# Mutating a nanobody against an NlpC/P60 domain

An asparagine stands on a helix at this binding site, a polar side chain close to a stretch of valines, leucines and isoleucines. The target is a bacterial NlpC/P60 domain-containing protein, and the binder is a nanobody. Every structure here is modelled, so read each effect on binding as a prediction, not a measurement.

Target sequence: MWGGNSAKGCDCSGFVQTVYKANGIQLPRDARQQALKGKQIIPADDFSNVEPGDLLFFGTGNRITHVGLSLGGYRFIHQDSEVRLSSFDEHDPDFSAYRKRTFKRIQRILK

Starting nanobody: EVQLVESGGGLVQAGGSLRLSCVASGITISSNVMAWYRQPPGNERDWVATIFGSNTFYADSVKGRFTVSRDNAKNTLYLQMNSLEPEDTATYYCWDLHPLIWGQGTLVTVSS

In silico complex, binder last:
């Protein structure tokens, strides 16, 4: 229910913004600015230190273009034409090579 | 104060069913991202299912057997668990993204 899939832009960062706003945490509307908030988490090789609620950022080159909400480990949900589950684990049915290839950084907003 | 309180765990034979409840207080859960996680004895906590609005997502190991749902009038999250297997034995935790909070857990033991 987070905005449309219109040419007005991606609703991925709007999804994240709305979810965090009710926890008293103001996040910027734009994913590039969201990627600057909180504490950066350097994921372990198996992503064991990635916790539910962490934000995953994606992009091309030096540009952040997408954000998702971690479920812990390799799995995350994100608004991408619809809310969907994706994973970096090749053995998961929801594995996304594209999102794994374009992954850039993780930020932890919630303590 | 915000609390999540799970109930409905217990001992059940393989092939049986249980329904877990997670009653929320201090928040309205109708649009929240909420989830169930489980921790098998001696193992890490694993994701089970997530609900967000009308969207539901399941771990592959429970897909087709478990159903997550929400009753907004009762401010309660449910996990219907069918065709239970011994591998489903775990403490089950309710989780809410906003506010970020875990329930206390409810133990499910599936005997052969």
């Amino acid at each position: 229910m987070w905005g449309g899939n219109s040419a007005k832009g991606c609703d991925c960062s709007g999804f994240v913004q709305t979810v965090y706003k009710a926890n008293g945490i103001q996040l910027p509307r734009d994913a590039r600015q969201q990627a600057l908030k909180g504490k950066q988490i350097i994921p372990a090789d198996d992503f064991s230190n990635v916790e539910p609620g962490d934000l995953l950022f994606f992009g091309t080159g030096n540009r952040i273009t997408h954000v998702g909400l971690s479920l812990g480990g390799y799995r995350f949900i994100h608004q991408d034409s619809e809310v969907r589950l994706s994973s970096f684990d090749e053995h998961d049915p929801d594995f996304s090579a594209y999102r794994k290839r374009t992954f850039k950084r993780i930020q932890r907003i919630l303590k | 104060e915000v609390q999540l309180v799970e109930s409905g765990g217990g001992l059940v034979q393989a092939g049986g069913s249980l329904r877990l409840s997670c009653v929320a207080s201090g928040i309205t859960i109708s649009s929240n991202v909420m989830a169930w996680y489980r921790q098998p004895p001696g193992n890490e906590r694993d994701w089970v299912a997530t609900i967000f609005g009308s969207n539901t997502f399941y771990a592959d190991s429970v897909k087709g057997r478990f159903t997550v749902s929400r009753d907004n009038a009762k401010n309660t999250l449910y996990l219907q668990m069918n065709s239970l297997e011994p591998e489903d034995t775990a403490t089950y935790y309710c989780w809410d993204l906003h506010p970020l909070i875990w329930g206390q857990g409810t133990l499910v033991t599936v005997s052969s």

Numbering runs sequentially along each chain and follows no antibody scheme. Each mutant is made from, and compared with, the best design so far, called the parent.

## P to Q at position 99

How does P to Q at position 99 rate as a change to binding?

Most likely very harmful, by prediction. The binder's P99, in CDR3, only grazes the target's asparagine, N23, yet the mutant has no reliable pose. So light a contact does not explain the loss. Proline restricts the backbone and may be holding the loop in shape.

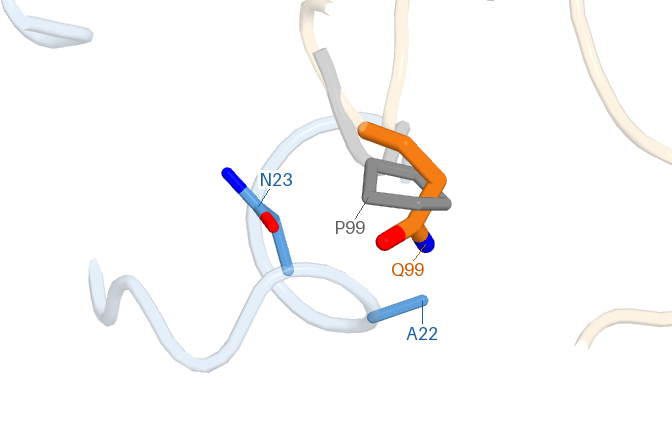
P to Q at position 99, overlaid on the parent's pose near the target's A22 and N23, with the old side chain gray, the new one orange and target residues blue. In every panel, a dashed line is a polar contact in that particular model; some don't hold up in repeat predictions, and the text doesn't count them.

## L to G at position 97

In short, what is the expected effect of L to G at position 97?

It is expected to diminish binding greatly. This CDR3 leucine rests against the target's V19 and L69, and with glycine the binder cannot be placed confidently. Removing the side chain probably leaves a hydrophobic patch uncovered and loosens the loop.

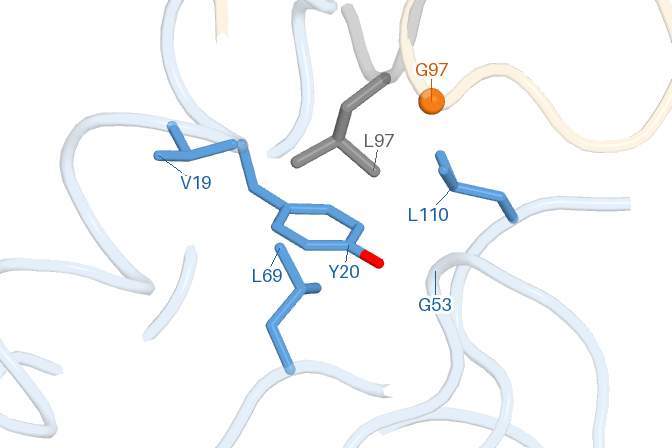
L to G at position 97, overlaid on the parent's pose by the target's V19, Y20 and L69.

## V to A at position 33

If V to A goes in at position 33, does binding go down?

Yes, it is predicted to drop sharply. The CDR1 valine only just reaches the target's V19, L69 and I77, and the mutant finds no convincing pose. Alanine is shorter still and presumably leaves a gap beside these nonpolar residues.

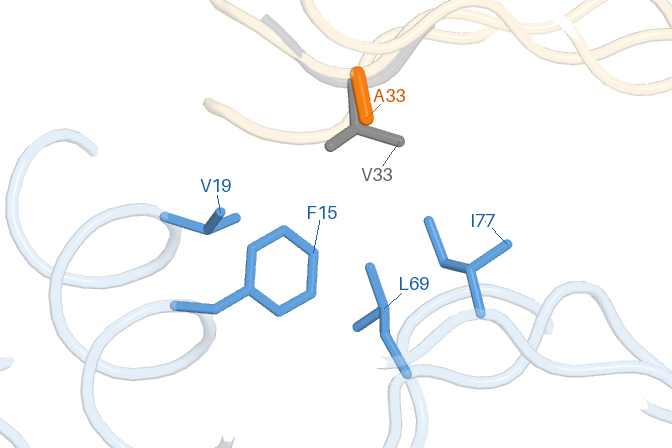
V to A at position 33, overlaid on the parent's pose near the target's V19, L69 and I77.

## N to T at position 55

Is the mutant with N to T at position 55 at least as good as the parent?

No, it is predicted to fall far short. N55, in the binder's CDR2, merely brushes the target's V83, which hardly explains why the pose becomes uncertain. Asparagine tolerates turn geometries that branched threonine does not, so loop shape is a possible cause.

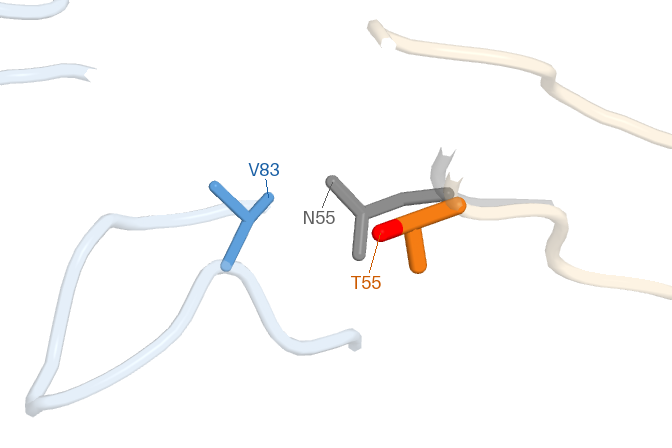
N to T at position 55, overlaid on the parent's pose beside the target's V83.

## F to D at position 52

How should F to D at position 52 be rated?

Most likely very harmful to modelled binding. The CDR2 phenylalanine lies against the target's W2, F15 and V83, while aspartate yields no dependable pose. A short, charged side chain is probably costly to bury among those rings.

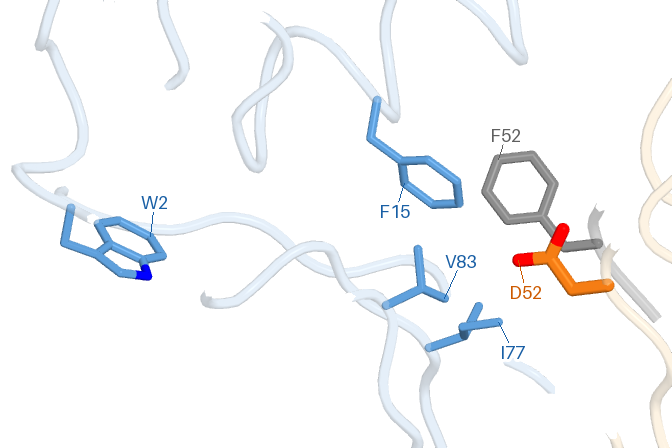
F to D at position 52, with the target's W2, F15, I77 and V83.

## L to R at position 97

What is L to R at position 97 expected to do to binding?

It should weaken it severely, the prediction says. The leucine's packing against the target's V19 and L69 again gives way to an uncertain pose. Since both glycine and a long, charged arginine fail, the position seems to need nonpolar bulk that fits.

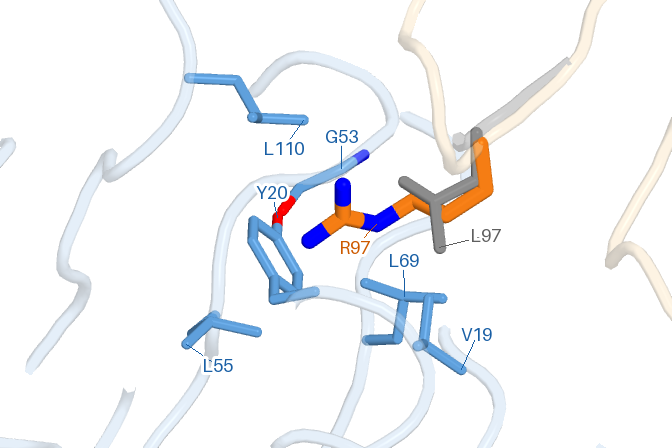
L to R at position 97, overlaid on the parent's pose among the target's V19, L69 and L110.

## F to L at position 57 and H to S at position 98

Does binding go down with F to L at position 57 and H to S at position 98?

Yes, predicted binding drops. In CDR2, F57 covers the target's I77, V83, R84 and L85. In CDR3, H98 touches the target's A22 and N23 and hydrogen-bonds to the backbone of N23. The mutant has no trustworthy pose. Both replacements are smaller and may lose contact, but their effects cannot be separated. The starting design remains the parent.

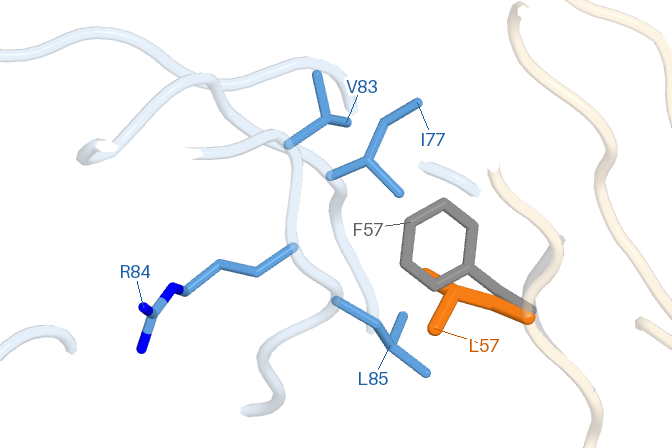
F to L at position 57, overlaid on the parent's pose by the target's I77, V83, R84 and L85.

## S to L at position 31 and F to Y at position 52

Do S to L at position 31 and F to Y at position 52 together match the parent?

Yes, and they are predicted to surpass it. Position 31, in CDR1, makes no lasting contact before or after. At 52, tyrosine keeps the target's F15 and trades W2 and V83 for V19 on the helix. That shift may help, although neither mutation is tested alone. Both are carried forward.

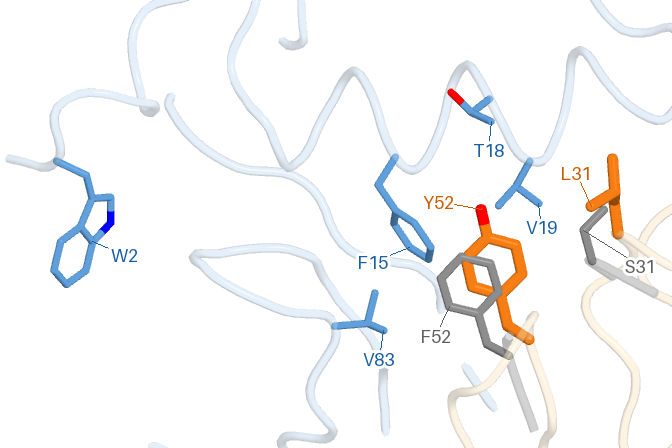
S to L at position 31 and F to Y at position 52, with the target's W2, F15, T18, V19 and V83.

## V to Y at position 33

How does V to Y at position 33 rate?

Most likely beneficial, according to the model. Tyrosine keeps the contacts with the target's V19 and L69 that valine makes in this parent, and its backbone now hydrogen-bonds to the target's N23. The binder's N32 and L97 also settle against N23, and its D96 gains a hydrogen bond to it.

In exchange, the binder's T50 leaves the target's L71, and F57 leaves R84 and L85. The larger ring seems to reseat the loops around the asparagine, whose amide can both donate and accept hydrogen bonds. This mutant becomes the parent.

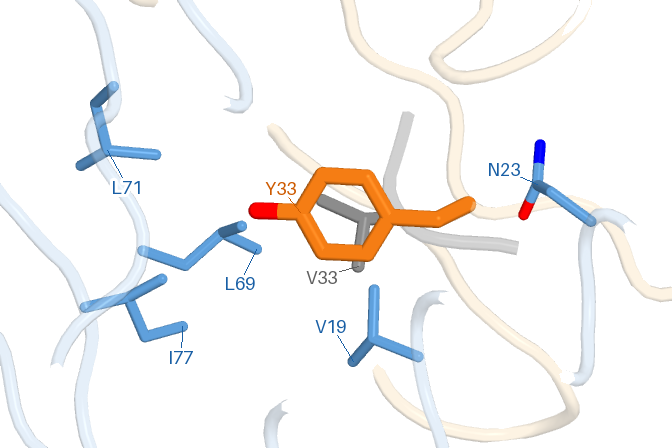
V to Y at position 33, with the target's V19, N23, L69, L71 and I77.

## Y to H at position 52

Briefly, what effect is expected from Y to H at position 52?

It is expected to enhance binding. In this parent, tyrosine touches the target's W2, F15 and V19. Histidine gives up W2, keeps the other two, and both packs against and hydrogen-bonds to the target's T18. A compact polar ring plausibly suits a spot where threonine borders hydrophobic residues. Histidine is carried forward.

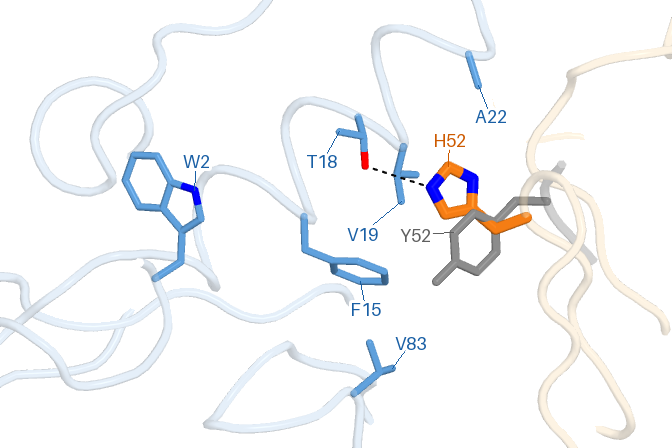
Y to H at position 52, with the target's W2, F15, T18 and V19.

## Y to R at position 58

With Y to R at position 58, does binding go down?

No, it is predicted to hold about steady. Both side chains at this CDR2 position only skim the target's L85, so the new charge probably stays exposed to water. With no clear gain, the parent is kept.

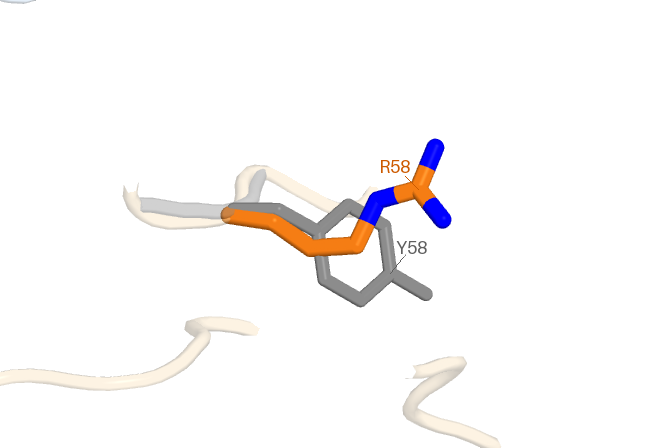
Y to R at position 58, with no target residue close enough to be drawn.

## H to A at position 52 and H to F at position 98

Does a mutant with H to A at position 52 and H to F at position 98 measure up to the parent?

No, its predicted binding is far weaker. Alanine loses the histidine's hold on the target's F15, T18 and V19. Phenylalanine at 98 still touches the target's N23 and I25, but loses L110 and the backbone hydrogen bond to N23. The binder's N32, Y33 and D96 also lose their links to N23. Either mutation could be disturbing that network.

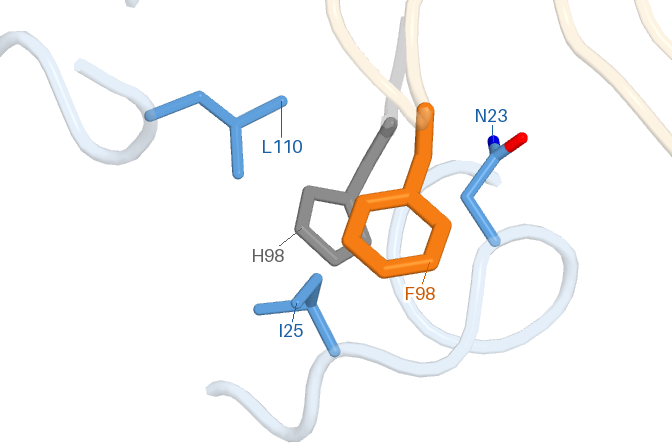
H to F at position 98, with the target's N23, I25 and L110.

## Y to A at position 33 and H to Y at position 52

What rating do Y to A at position 33 and H to Y at position 52 earn?

Most likely very harmful, as modelled. Alanine scarcely reaches the target's V19 and loses L69 and the bond to N23. Tyrosine at 52 keeps the target's F15 and V19 but loses T18. The binder's D96 also releases N23, and although its N32 now hydrogen-bonds there, this evidently does not compensate. Each substitution has already fared poorly against an alternative at its position, so both probably contribute.

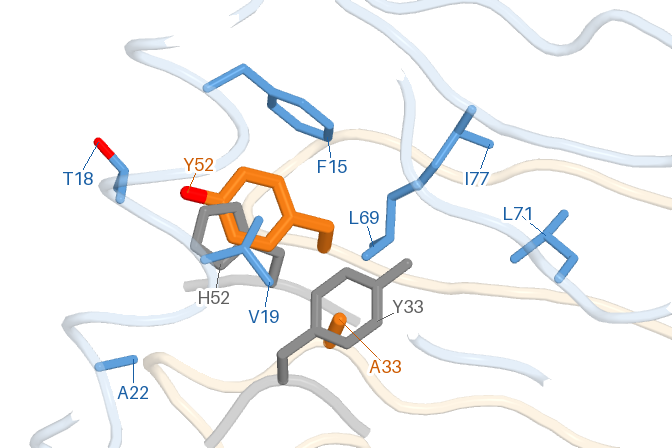
Y to A at position 33 and H to Y at position 52, with the target's F15, T18, V19 and L69.

## N to S at position 32 and Y to I at position 33

What is the expected effect of N to S at position 32 with Y to I at position 33?

Binding is expected to diminish greatly. The pose shifts: serine loses the CDR1 asparagine's contact with the target's N23, and isoleucine meets the target's I77 instead of V19, L69 and N23. The binder's H52 also lets go of T18. The smaller pair apparently fails to hold CDR1 against the helix, though neither can be singled out.

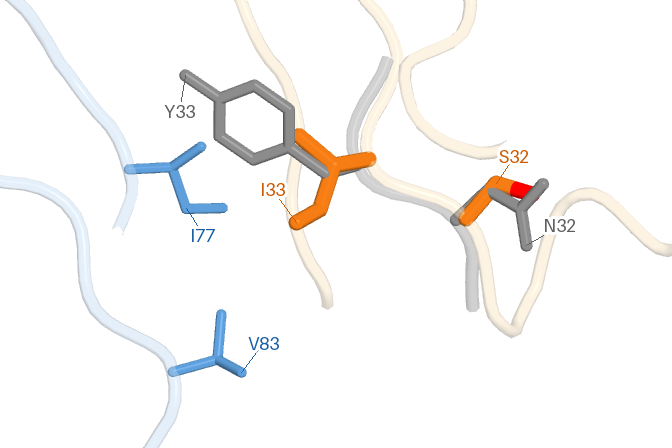
N to S at position 32 and Y to I at position 33 near the target's I77 and V83, with the parent overlaid on the new pose.

## W to E at position 95

If W to E goes in at position 95, does binding fall?

Yes, it is predicted to fall steeply. W95, at the base of CDR3, lies against the target's P52, and glutamate leaves no reliable pose. Aromatic rings stack well on proline, and a flexible carboxylate probably cannot replace that flat surface.

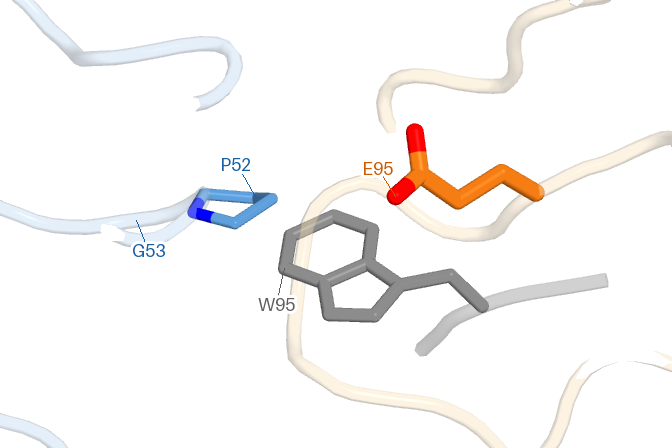
W to E at position 95, with the target's P52 and G53.

## N to S at position 32 and H to Y at position 52

Can N to S at position 32 with H to Y at position 52 equal the parent?

No, the pair is predicted to fall far below it. Serine barely reaches the target's N23, the binder's D96 loses its bond there, and L97 leaves the target's V19. Tyrosine loses the target's F15 but touches T18 and V19, hydrogen-bonding to the backbone of T18. Restoring tyrosine undoes an earlier gain, and serine may add to the cost by loosening the contacts around N23.

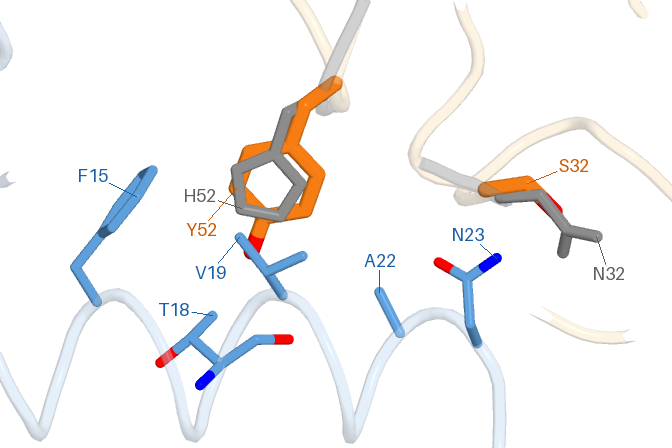
N to S at position 32 and H to Y at position 52, with the target's F15, T18, V19 and N23.

## D to Q at position 96

How does D to Q at position 96 rate?

Most likely very harmful to predicted binding. The CDR3 aspartate hydrogen-bonds to the target's N23, and with glutamine the pose is uncertain. Glutamine can form such bonds too, so aspartate's shorter reach or its charge may be what matters.

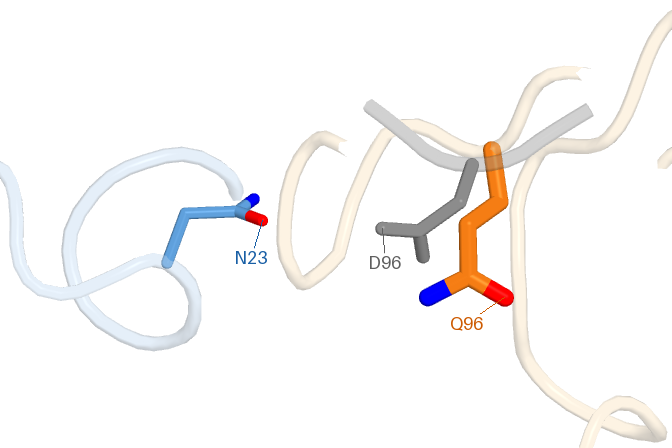
D to Q at position 96, beside the target's N23.

## What the target wants from a binder

The best design carries S to L at position 31, V to Y at position 33 and F to H at position 52. It is predicted to bind far better than the start, with a confidently modelled interface.

Final nanobody: EVQLVESGGGLVQAGGSLRLSCVASGITISLNYMAWYRQPPGNERDWVATIHGSNTFYADSVKGRFTVSRDNAKNTLYLQMNSLEPEDTATYYCWDLHPLIWGQGTLVTVSS

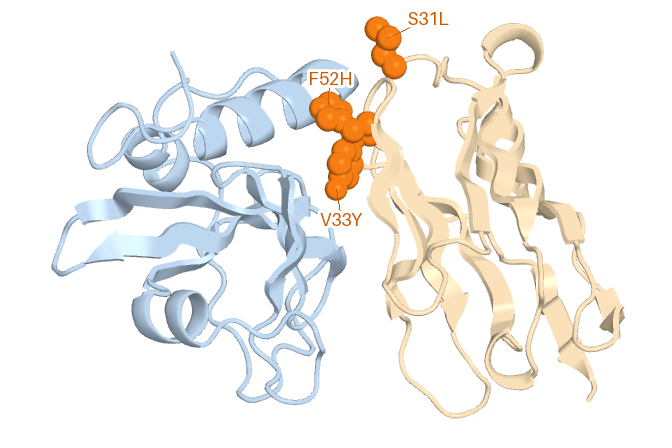
The final complex, with the target pale blue, the binder pale orange and the side chains that differ from the start as orange spheres.

The predictions favor surrounding the target's N23. The binder's D96 and the backbones of Y33 and H98 hydrogen-bond to it, while N32 and L97 pack alongside. Nearby, they favor a large aromatic at binder position 33, over the target's V19 and L69, and leucine at 97, against V19, Y20 and L110. At 52 they favor histidine, which covers the target's F15 and V19 while bonding to T18.

Aromatic residues carry much of the remaining modelled interface. The binder's Y37, W95 and W102 gather on the target's P52, W47 covers L71 and L85, and F57 covers I77 and V83.

The predictions argue against alanine at binder position 33, glycine at 97, glutamine at 96, and the charged replacements tried at 52, 95 and 97. They also favor keeping P99 and N55 despite their light contacts, whereas position 58 appears to tolerate arginine.